The target is the transcriptional regulator MraZ from Methylibium petroleiphilum.

Target sequence: MAEIVFQGASALALDAKGRLAVPARHRDVLGALAQGRLTLTKHPVGCLLVFPRPAWEGFRDKVAALPLRAEGWKRIFLGNAMDVEIDASSRVLVSPELRQAAGLVKDVMLLGMGSHFELWDVQRYQAHEAEVMQQGLPESLGDFSF

Starting binder: SRLSRQQLWQRLTGGRLPASSASLERVVEVMHIFQNSPPGTREEKVRRTIRWIADRVKDEEKREEFLRRAEELLERFERIEAEQAQ

The two are predicted to dock like this:
Amino acid sequence: MAEIVFQGASALALDAKGRLAVPARHRDVLGALAQGRLTLTKHPVGCLLVFPRPAWEGFRDKVAALPLRAEGWKRIFLGNAMDVEIDASSRVLVSPELRQAAGLVKDVMLLGMGSHFELWDVQRYQAHEAEVMQQGLPESLGDFSF
Amino acid sequence: SRLSRQQLWQRLTGGRLPASSASLERVVEVMHIFQNSPPGTREEKVRRTIRWIADRVKDEEKREEFLRRAEELLERFERIEAEQAQ
Repeated sequence: MAEIVFQGASALALDAKGRLAVPARHRDVLGALAQGRLTLTKHPVGCLLVFPRPAWEGFRDKVAALPLRAEGWKRIFLGNAMDVEIDASSRVLVSPELRQAAGLVKDVMLLGMGSHFELWDVQRYQAHEAEVMQQGLPESLGDFSF
Repeated sequence: SRLSRQQLWQRLTGGRLPASSASLERVVEVMHIFQNSPPGTREEKVRRTIRWIADRVKDEEKREEFLRRAEELLERFERIEAEQAQ
């Protein structure tokens, strides 16, 4: 079973070079799990996925096993993947291409999602959250209760 | 059974905090996060954290003290694991 090690939201800002400071509460866990090595890629909903490298490798293998009819999704996840490392100042670089894809300018939200993170432009996140709340739970989650 | 952060801190340190204990608190936090990891995997994760923190301690004397104290905590942590595995 995968452990849930990352949770909660952190409001952050990109610097002029497109770097963000990794929240202090996550740094040591990322050292333990990944030696500070991460992989970023696109998420279809308009944010970025941020994986510790070992979690990326598990996800990558699942994506690579997708059938031929899902080549478009392989292209989105594998074709846009960017390997990065947490630098000596505890920051990571987000490439201009990935920032453009996710609309990241300055104010961002980093969400812990269990084994990985999502990185959102704050305004896109707020709009997405409002849309999700309006739609309610999908019927495929019928067993789930609060 | 999983110990709370405060319970683990008490078991590992007796509640004592040296003057420069912030780095040791970080080690205990990681121990707390990974205490129920699969057998044989949590010691290496804690050692990676110790190395990660030590590499970022600029003062050589403080780094040596941190390493010494962190190894003591790891030994105690392993004893707690052995007790819980019964």

All structures and binding effects here are computed rather than measured, and they could be mistaken.

What happens when the binder takes the mutations E29N, N36P, S37F and K45L? Its loop residue S37 hydrogen-bonds to target E3, K45 in helix 3 only grazes target E3, A32 and L33, and the other two make no lasting contact. Predicted affinity increases, and this variant becomes the parent, the design that further mutations build on. F37 now rests on target E3 and V5, L45 on target L33, and binder I33 on target V29. Better hydrophobic cover probably helps, though no single mutation can take the credit.

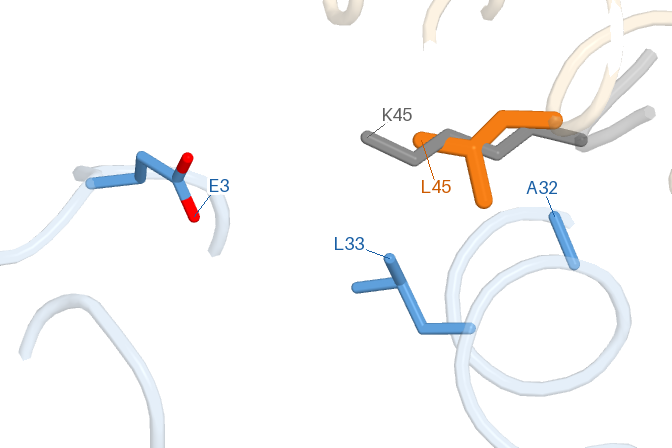
K45L beside target E3, A32 and L33, with the old side chain gray, the new one orange and target residues blue. Only one of the repeated predictions is pictured each time, with dashes for its possible hydrogen bonds; the text goes by what most predictions agree on, which may be fewer bonds.

How do R26T and I33M, both in helix 2, fare? R26 forms a salt bridge with target D28, and I33 lies against target V5 and V29. Predicted affinity is far lower, so the parent stays. The variant cannot be placed reliably on the target, perhaps because short, neutral threonine cannot replace the charge pair.

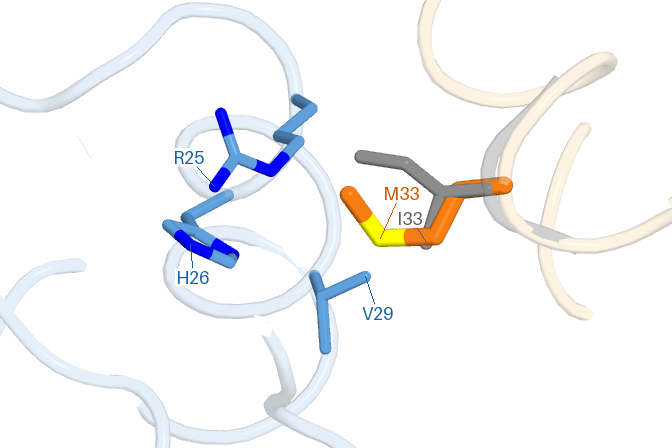
I33M with target R25, H26 and V29, the parent overlaid on the new pose.

What about F34M, T49I, W52R and E83R? F34 in helix 2 covers target V29, A32 and L33. In helix 3, T49 meets target D28 and W52 spans target G31, Q35 and G36, while E83 is off the interface. The result is a large predicted loss, with no dependable binding position. Removing two aromatic rings may be responsible.

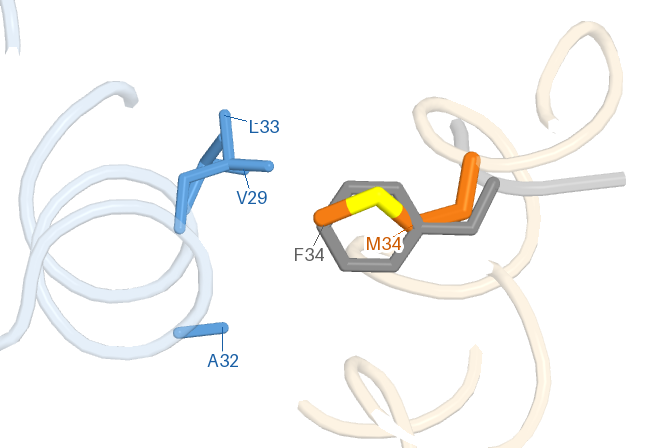
F34M near target V29, A32 and L33.

What do the conservative mutations R26K and F34L do? They alter the salt bridge to target D28 and the ring over target V29, A32 and L33. Predicted binding is sharply reduced, and the docking is uncertain. Charge and hydrophobicity are preserved, so arginine's reach, phenylalanine's shape or both seem to matter.

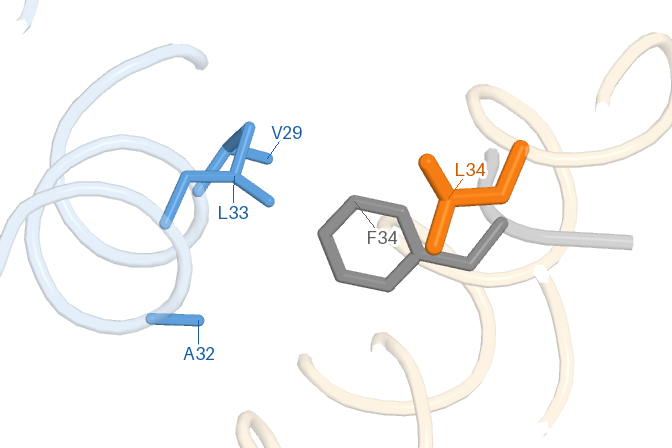
F34L beside target V29, A32 and L33.

How does the binder respond to I33M, F34L, F37Y and W52E? Together, I33, F34 and F37 cover target E3, V5, V29, A32 and L33, while W52 covers target G31, Q35 and G36. This round comes out far behind in the prediction, without a trustworthy pose. Glutamate is plausibly a poor substitute for a broad ring, but any of the four could contribute.

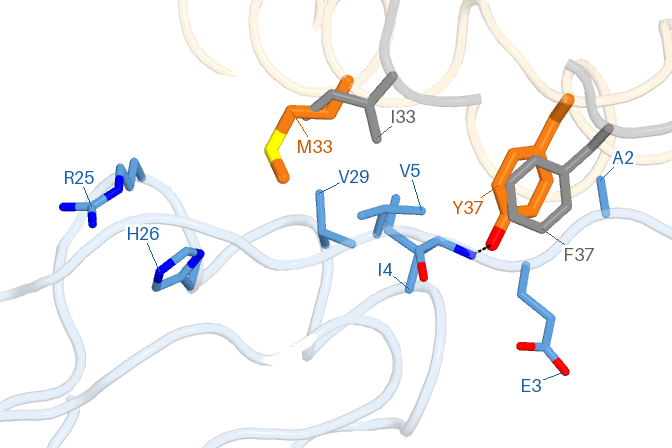
F37Y and I33M with target residues including E3, V5, H26 and V29.

What follows from Q7E, N29E, H32E and R42A? None of the original residues touches the target consistently. Predicted affinity decreases greatly, and no clear binding position emerges. Direct contacts do not explain this. Each mutation makes the binder more negative, which might disfavor a site bearing target E3 and D28.

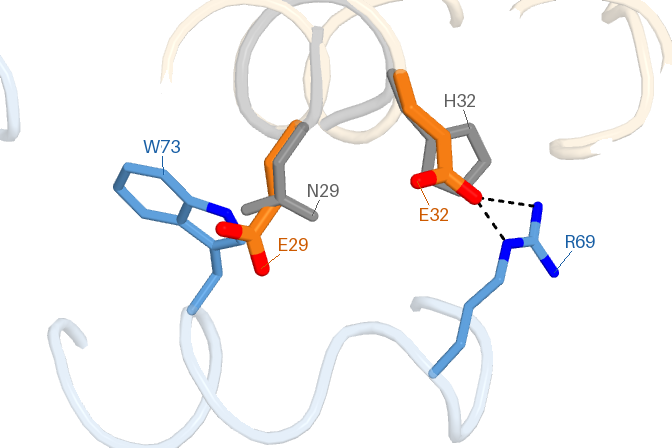
N29E and H32E with target R69 and W73, the parent overlaid on the new pose.

How do F37Y and R48V compare with the parent? F37 sits on target E3 and V5, and R48 in helix 3 leans on target A32 and hydrogen-bonds to its backbone. Predicted affinity is much lower, with the placement in doubt. Valine's side chain cannot make that bond, and tyrosine's hydroxyl may fit poorly.

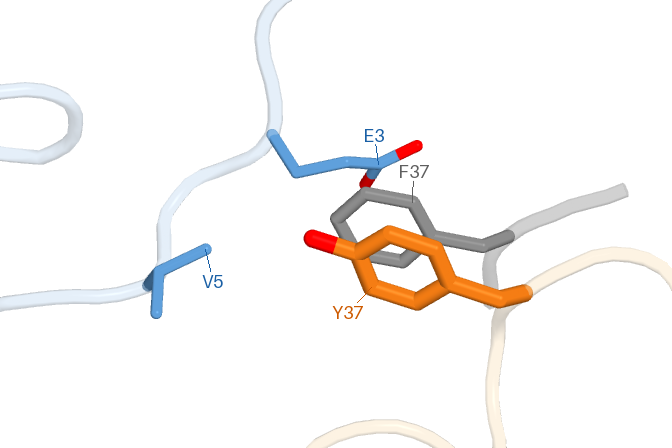
F37Y next to target E3 and V5.

What is the effect of E60R and E78L in helix 4? Neither glutamate has a regular partner on the target. The pair brings a predicted gain and joins the parent. The new residues also stay off the interface, so contacts offer no explanation. Reduced negative charge or a steadier helix might contribute.

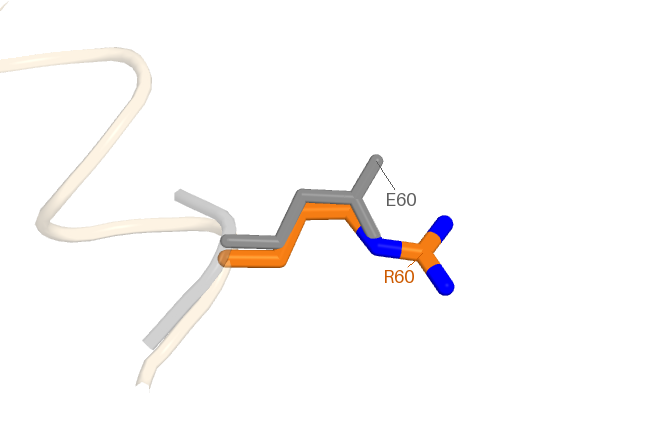
E60R, with no target residue close enough to draw.

What if helix 3 takes L45T and W52Q? L45 touches target A32 and L33, and W52 lies across target D28, G31, Q35 and G36. Predicted binding is greatly reduced, and the modelled complex is unreliable. Smaller, more polar side chains probably bury less of this surface.

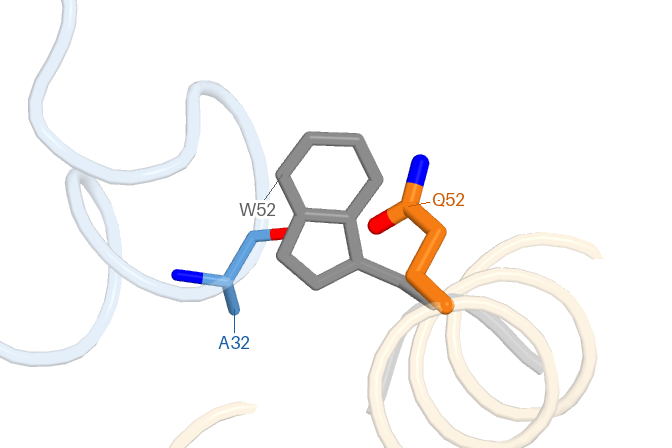
W52Q with target A32, the parent overlaid on the new pose.

How do F34M and W52R behave as a pair? Here F34 contacts target V29 and A32, and W52 contacts target D28, G31, Q35 and G36. The variant comes out behind in the prediction. M34 reaches target V29 and L33, but R52 keeps only target G31. Binder F37 gains contacts, while I33 loses target V5 and I53 loses target D28. Narrower coverage at position 52 is one plausible cause.

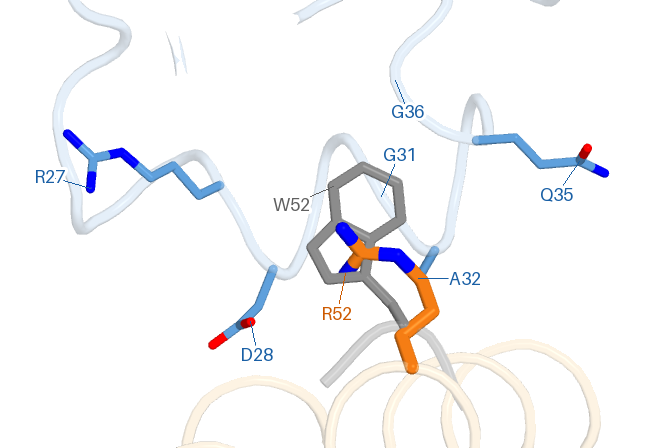
W52R among target R27, D28, G31, A32, Q35 and G36.

Where do H32E and T49A lead? H32 in helix 2 has no lasting target contact, while T49 presses against target D28. Predicted binding is improved, and both mutations pass into the parent. A49 only brushes target D28 and A32, and binder L45 loses target A32, so added contact is not the explanation. Alanine may stabilize helix 3 or ease crowding, though its effect cannot be separated from that of H32E.

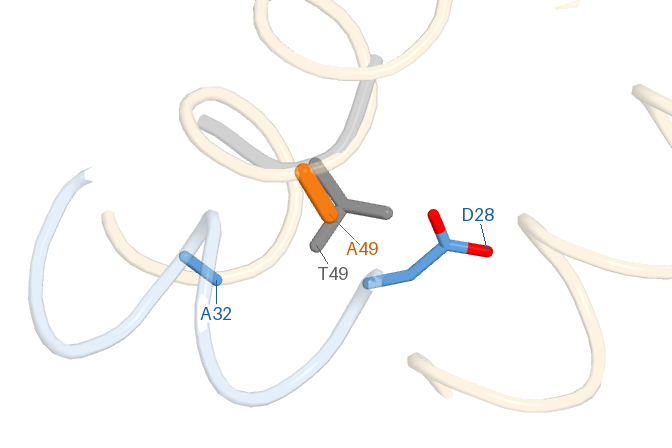
T49A beside target D28 and A32.

What do two phenylalanines, I33F and R48F, bring? I33 touches target V29, and R48 touches target A32. Predicted affinity decreases steeply. F33 reaches target V5 and V29 and F48 still meets target A32, but binder F37 loses target V5. The ring at position 33 may compete with F37 for space, and R48F also removes a positive charge.

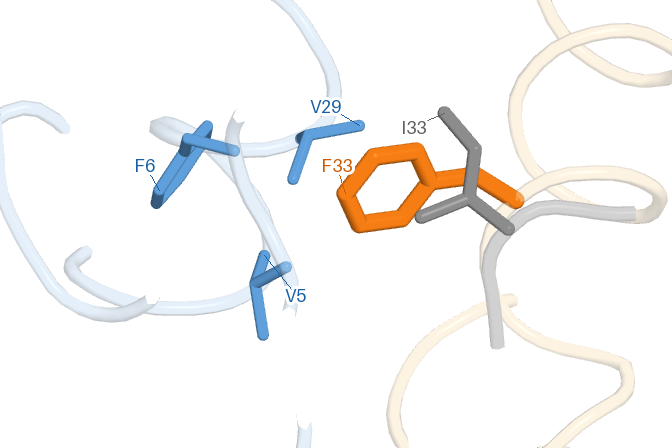
I33F near target V5, F6 and V29.

And if R48F is paired with I53H? In helix 3, R48 rests on target A32 and I53 on target D28. The predicted loss is large, and the binder finds no convincing position. Arginine's flexible, charged chain or isoleucine's compact packing may be hard to replace with a ring.

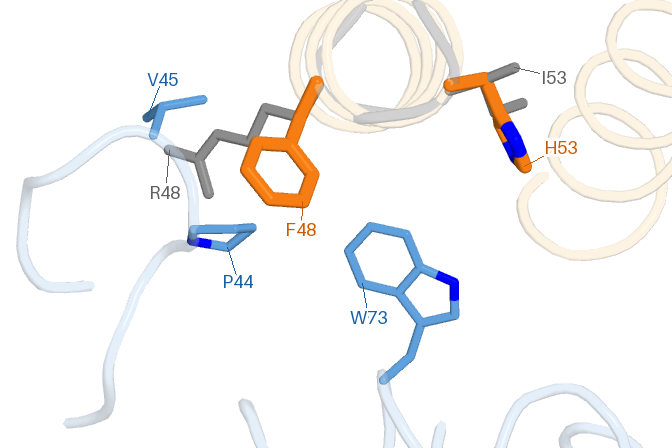
R48F and I53H with target P44, V45 and W73, the parent overlaid on the new pose.

What comes of P36N, L45K, W52R and E71A? P36 skims target E3, L45 meets target L33, W52 covers target D28, G31, Q35 and G36, and E71 is off the interface. Predicted affinity is far lower. Yet hydrogen bonds to the target backbone appear, from binder N36 to I4, R52 to G31 and R48 to A32. K45 still touches target L33, while binder V30 loses target D28. The polar bonds apparently do not make up for poorer nonpolar packing.

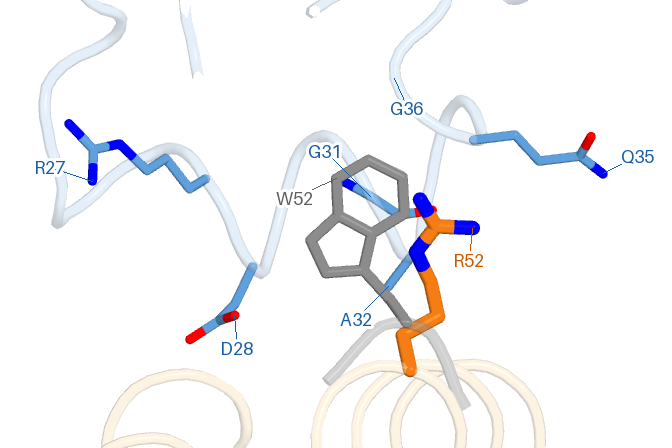
W52R with target R27, D28, G31, A32, Q35 and G36.

How does a round of S23E, F37S, I50F and W52R turn out? F37 lies on target E3 and V5, and W52 on the patch around target G31, whereas S23 and I50 have no steady target partner. It comes out far behind in the prediction, leaving the pose unresolved. Losing both interface rings is a likely reason, and F50 might also strain the fold.

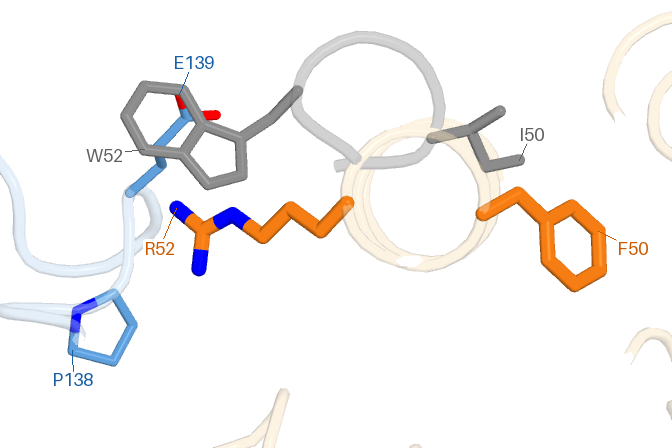
W52R and I50F with target P138 and E139, the parent overlaid on the new pose.

What about the neighboring mutations W52D and I53Y? Both original residues touch target D28, and W52 extends over target G31, Q35 and G36. Predicted binding is severely reduced, and no new contacts can be assigned with confidence. Aspartate offers little packing surface and may repel target D28, while tyrosine may crowd it.

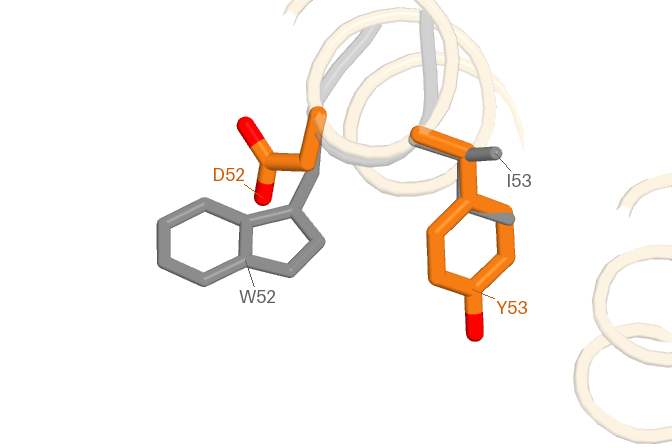
W52D and I53Y, the parent overlaid on the new pose, with no target residue near enough to draw.

How do the hydrophobic exchanges F34I and L45M fare? F34 covers target V29, A32 and L33, and L45 shares target L33. Predicted affinity decreases. M45 keeps its partner, but I34 makes no steady contact. Binder F37 picks up target L33, and W52 adds target I86 and a hydrogen bond to the backbone of target R27. Isoleucine probably lacks the reach needed at position 34.

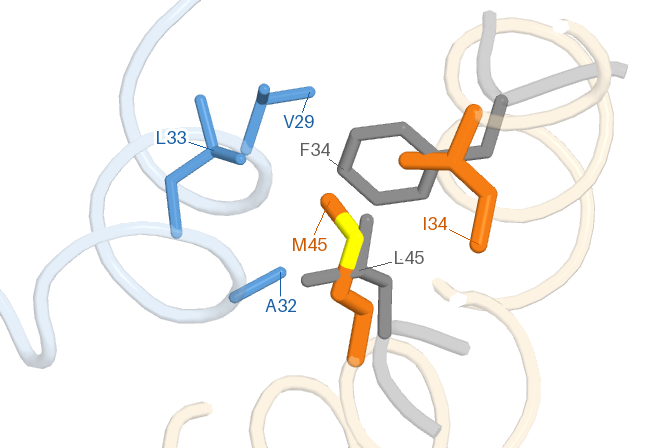
F34I and L45M beside target V29, A32 and L33.

What results from W52F and I53H? W52 spans target D28, G31, Q35 and G36, and I53 adjoins target D28. There is a large predicted loss. The binder shifts, with F52 meeting target R27, G31, Q35, G36 and I86, and H53 scarcely reaching target D28. Binder F34 and F37 gain target I4 but lose target V29 and V5 respectively, and L45 loses target L33. The original pair may keep the whole interface aligned.

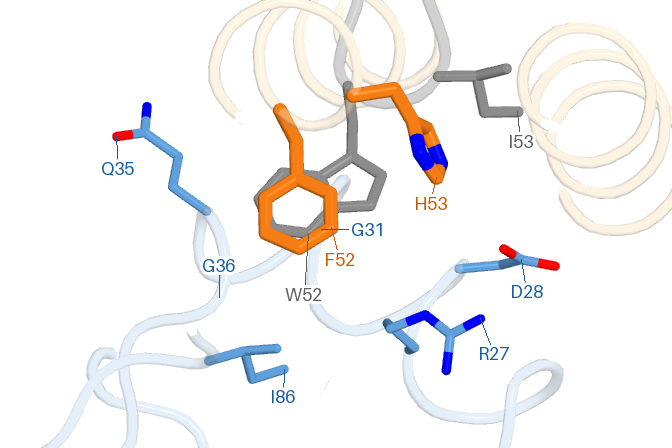
W52F and I53H among target R27, D28, G31, Q35, G36 and I86.

What happens with R26N and R48F? R26 supplies the salt bridge to target D28, and R48 lies against target A32. Predicted affinity is much lower, and the binding position is uncertain. Neutral asparagine cannot form the bridge, which may explain part of the effect, although R48F could contribute too.

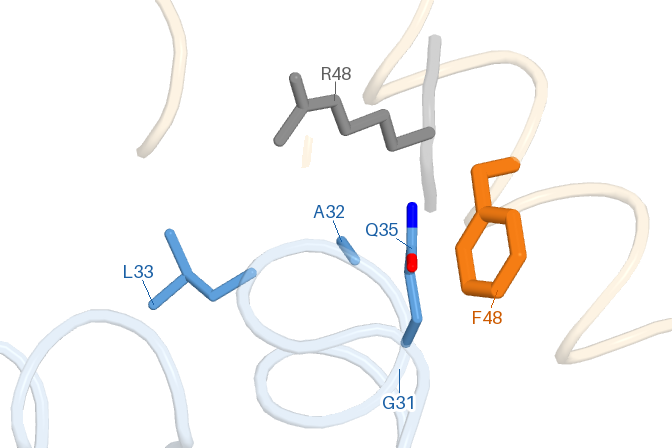
R48F near target G31, A32, L33 and Q35.

The best design is the parent formed when H32E and T49A join E29N, N36P, S37F, K45L, E60R and E78L. Its predicted affinity is far higher than that of the starting binder, and its interface is modelled with confidence.

Final binder: SRLSRQQLWQRLTGGRLPASSASLERVVNVMEIFQPFPPGTREELVRRAIRWIADRVKDREKREEFLRRAEELLERFLRIEAEQAQ

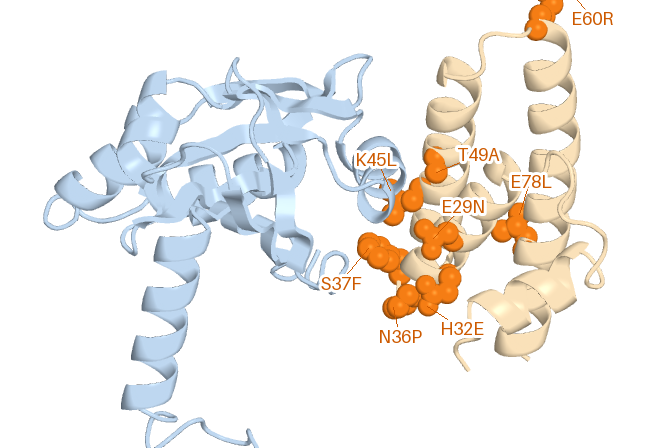
The whole final complex, with the target pale blue, the binder pale orange and side chains that differ from the start as orange spheres.

The predictions favor a binder that covers the target's helical stretch from D28 to L33 with mostly nonpolar side chains and pairs target D28 with an arginine at position 26. Binder V30 and I53 flank that aspartate with compact aliphatic groups. Isoleucine at 33, phenylalanine at 34 and leucine at 45 suit the patch of target V29, A32 and L33, with arginine at 48 resting on target A32. Rings reach the target's loops: phenylalanine at 37 lies on target E3 and V5, and tryptophan at 52 stretches from target D28 over G31, Q35 and G36, where the glycines leave backbone open to a broad, flat side chain. A small residue suffices at 49.

The predictions disfavor replacing R26 or W52, trading F34 for a non-aromatic residue, putting rings at 33, 48 or 53, and making 37 or 45 more polar. Adding much negative charge at once also looks risky, as does exchanging packing for hydrogen bonds. Because every round combines mutations, these preferences for individual positions remain inferences.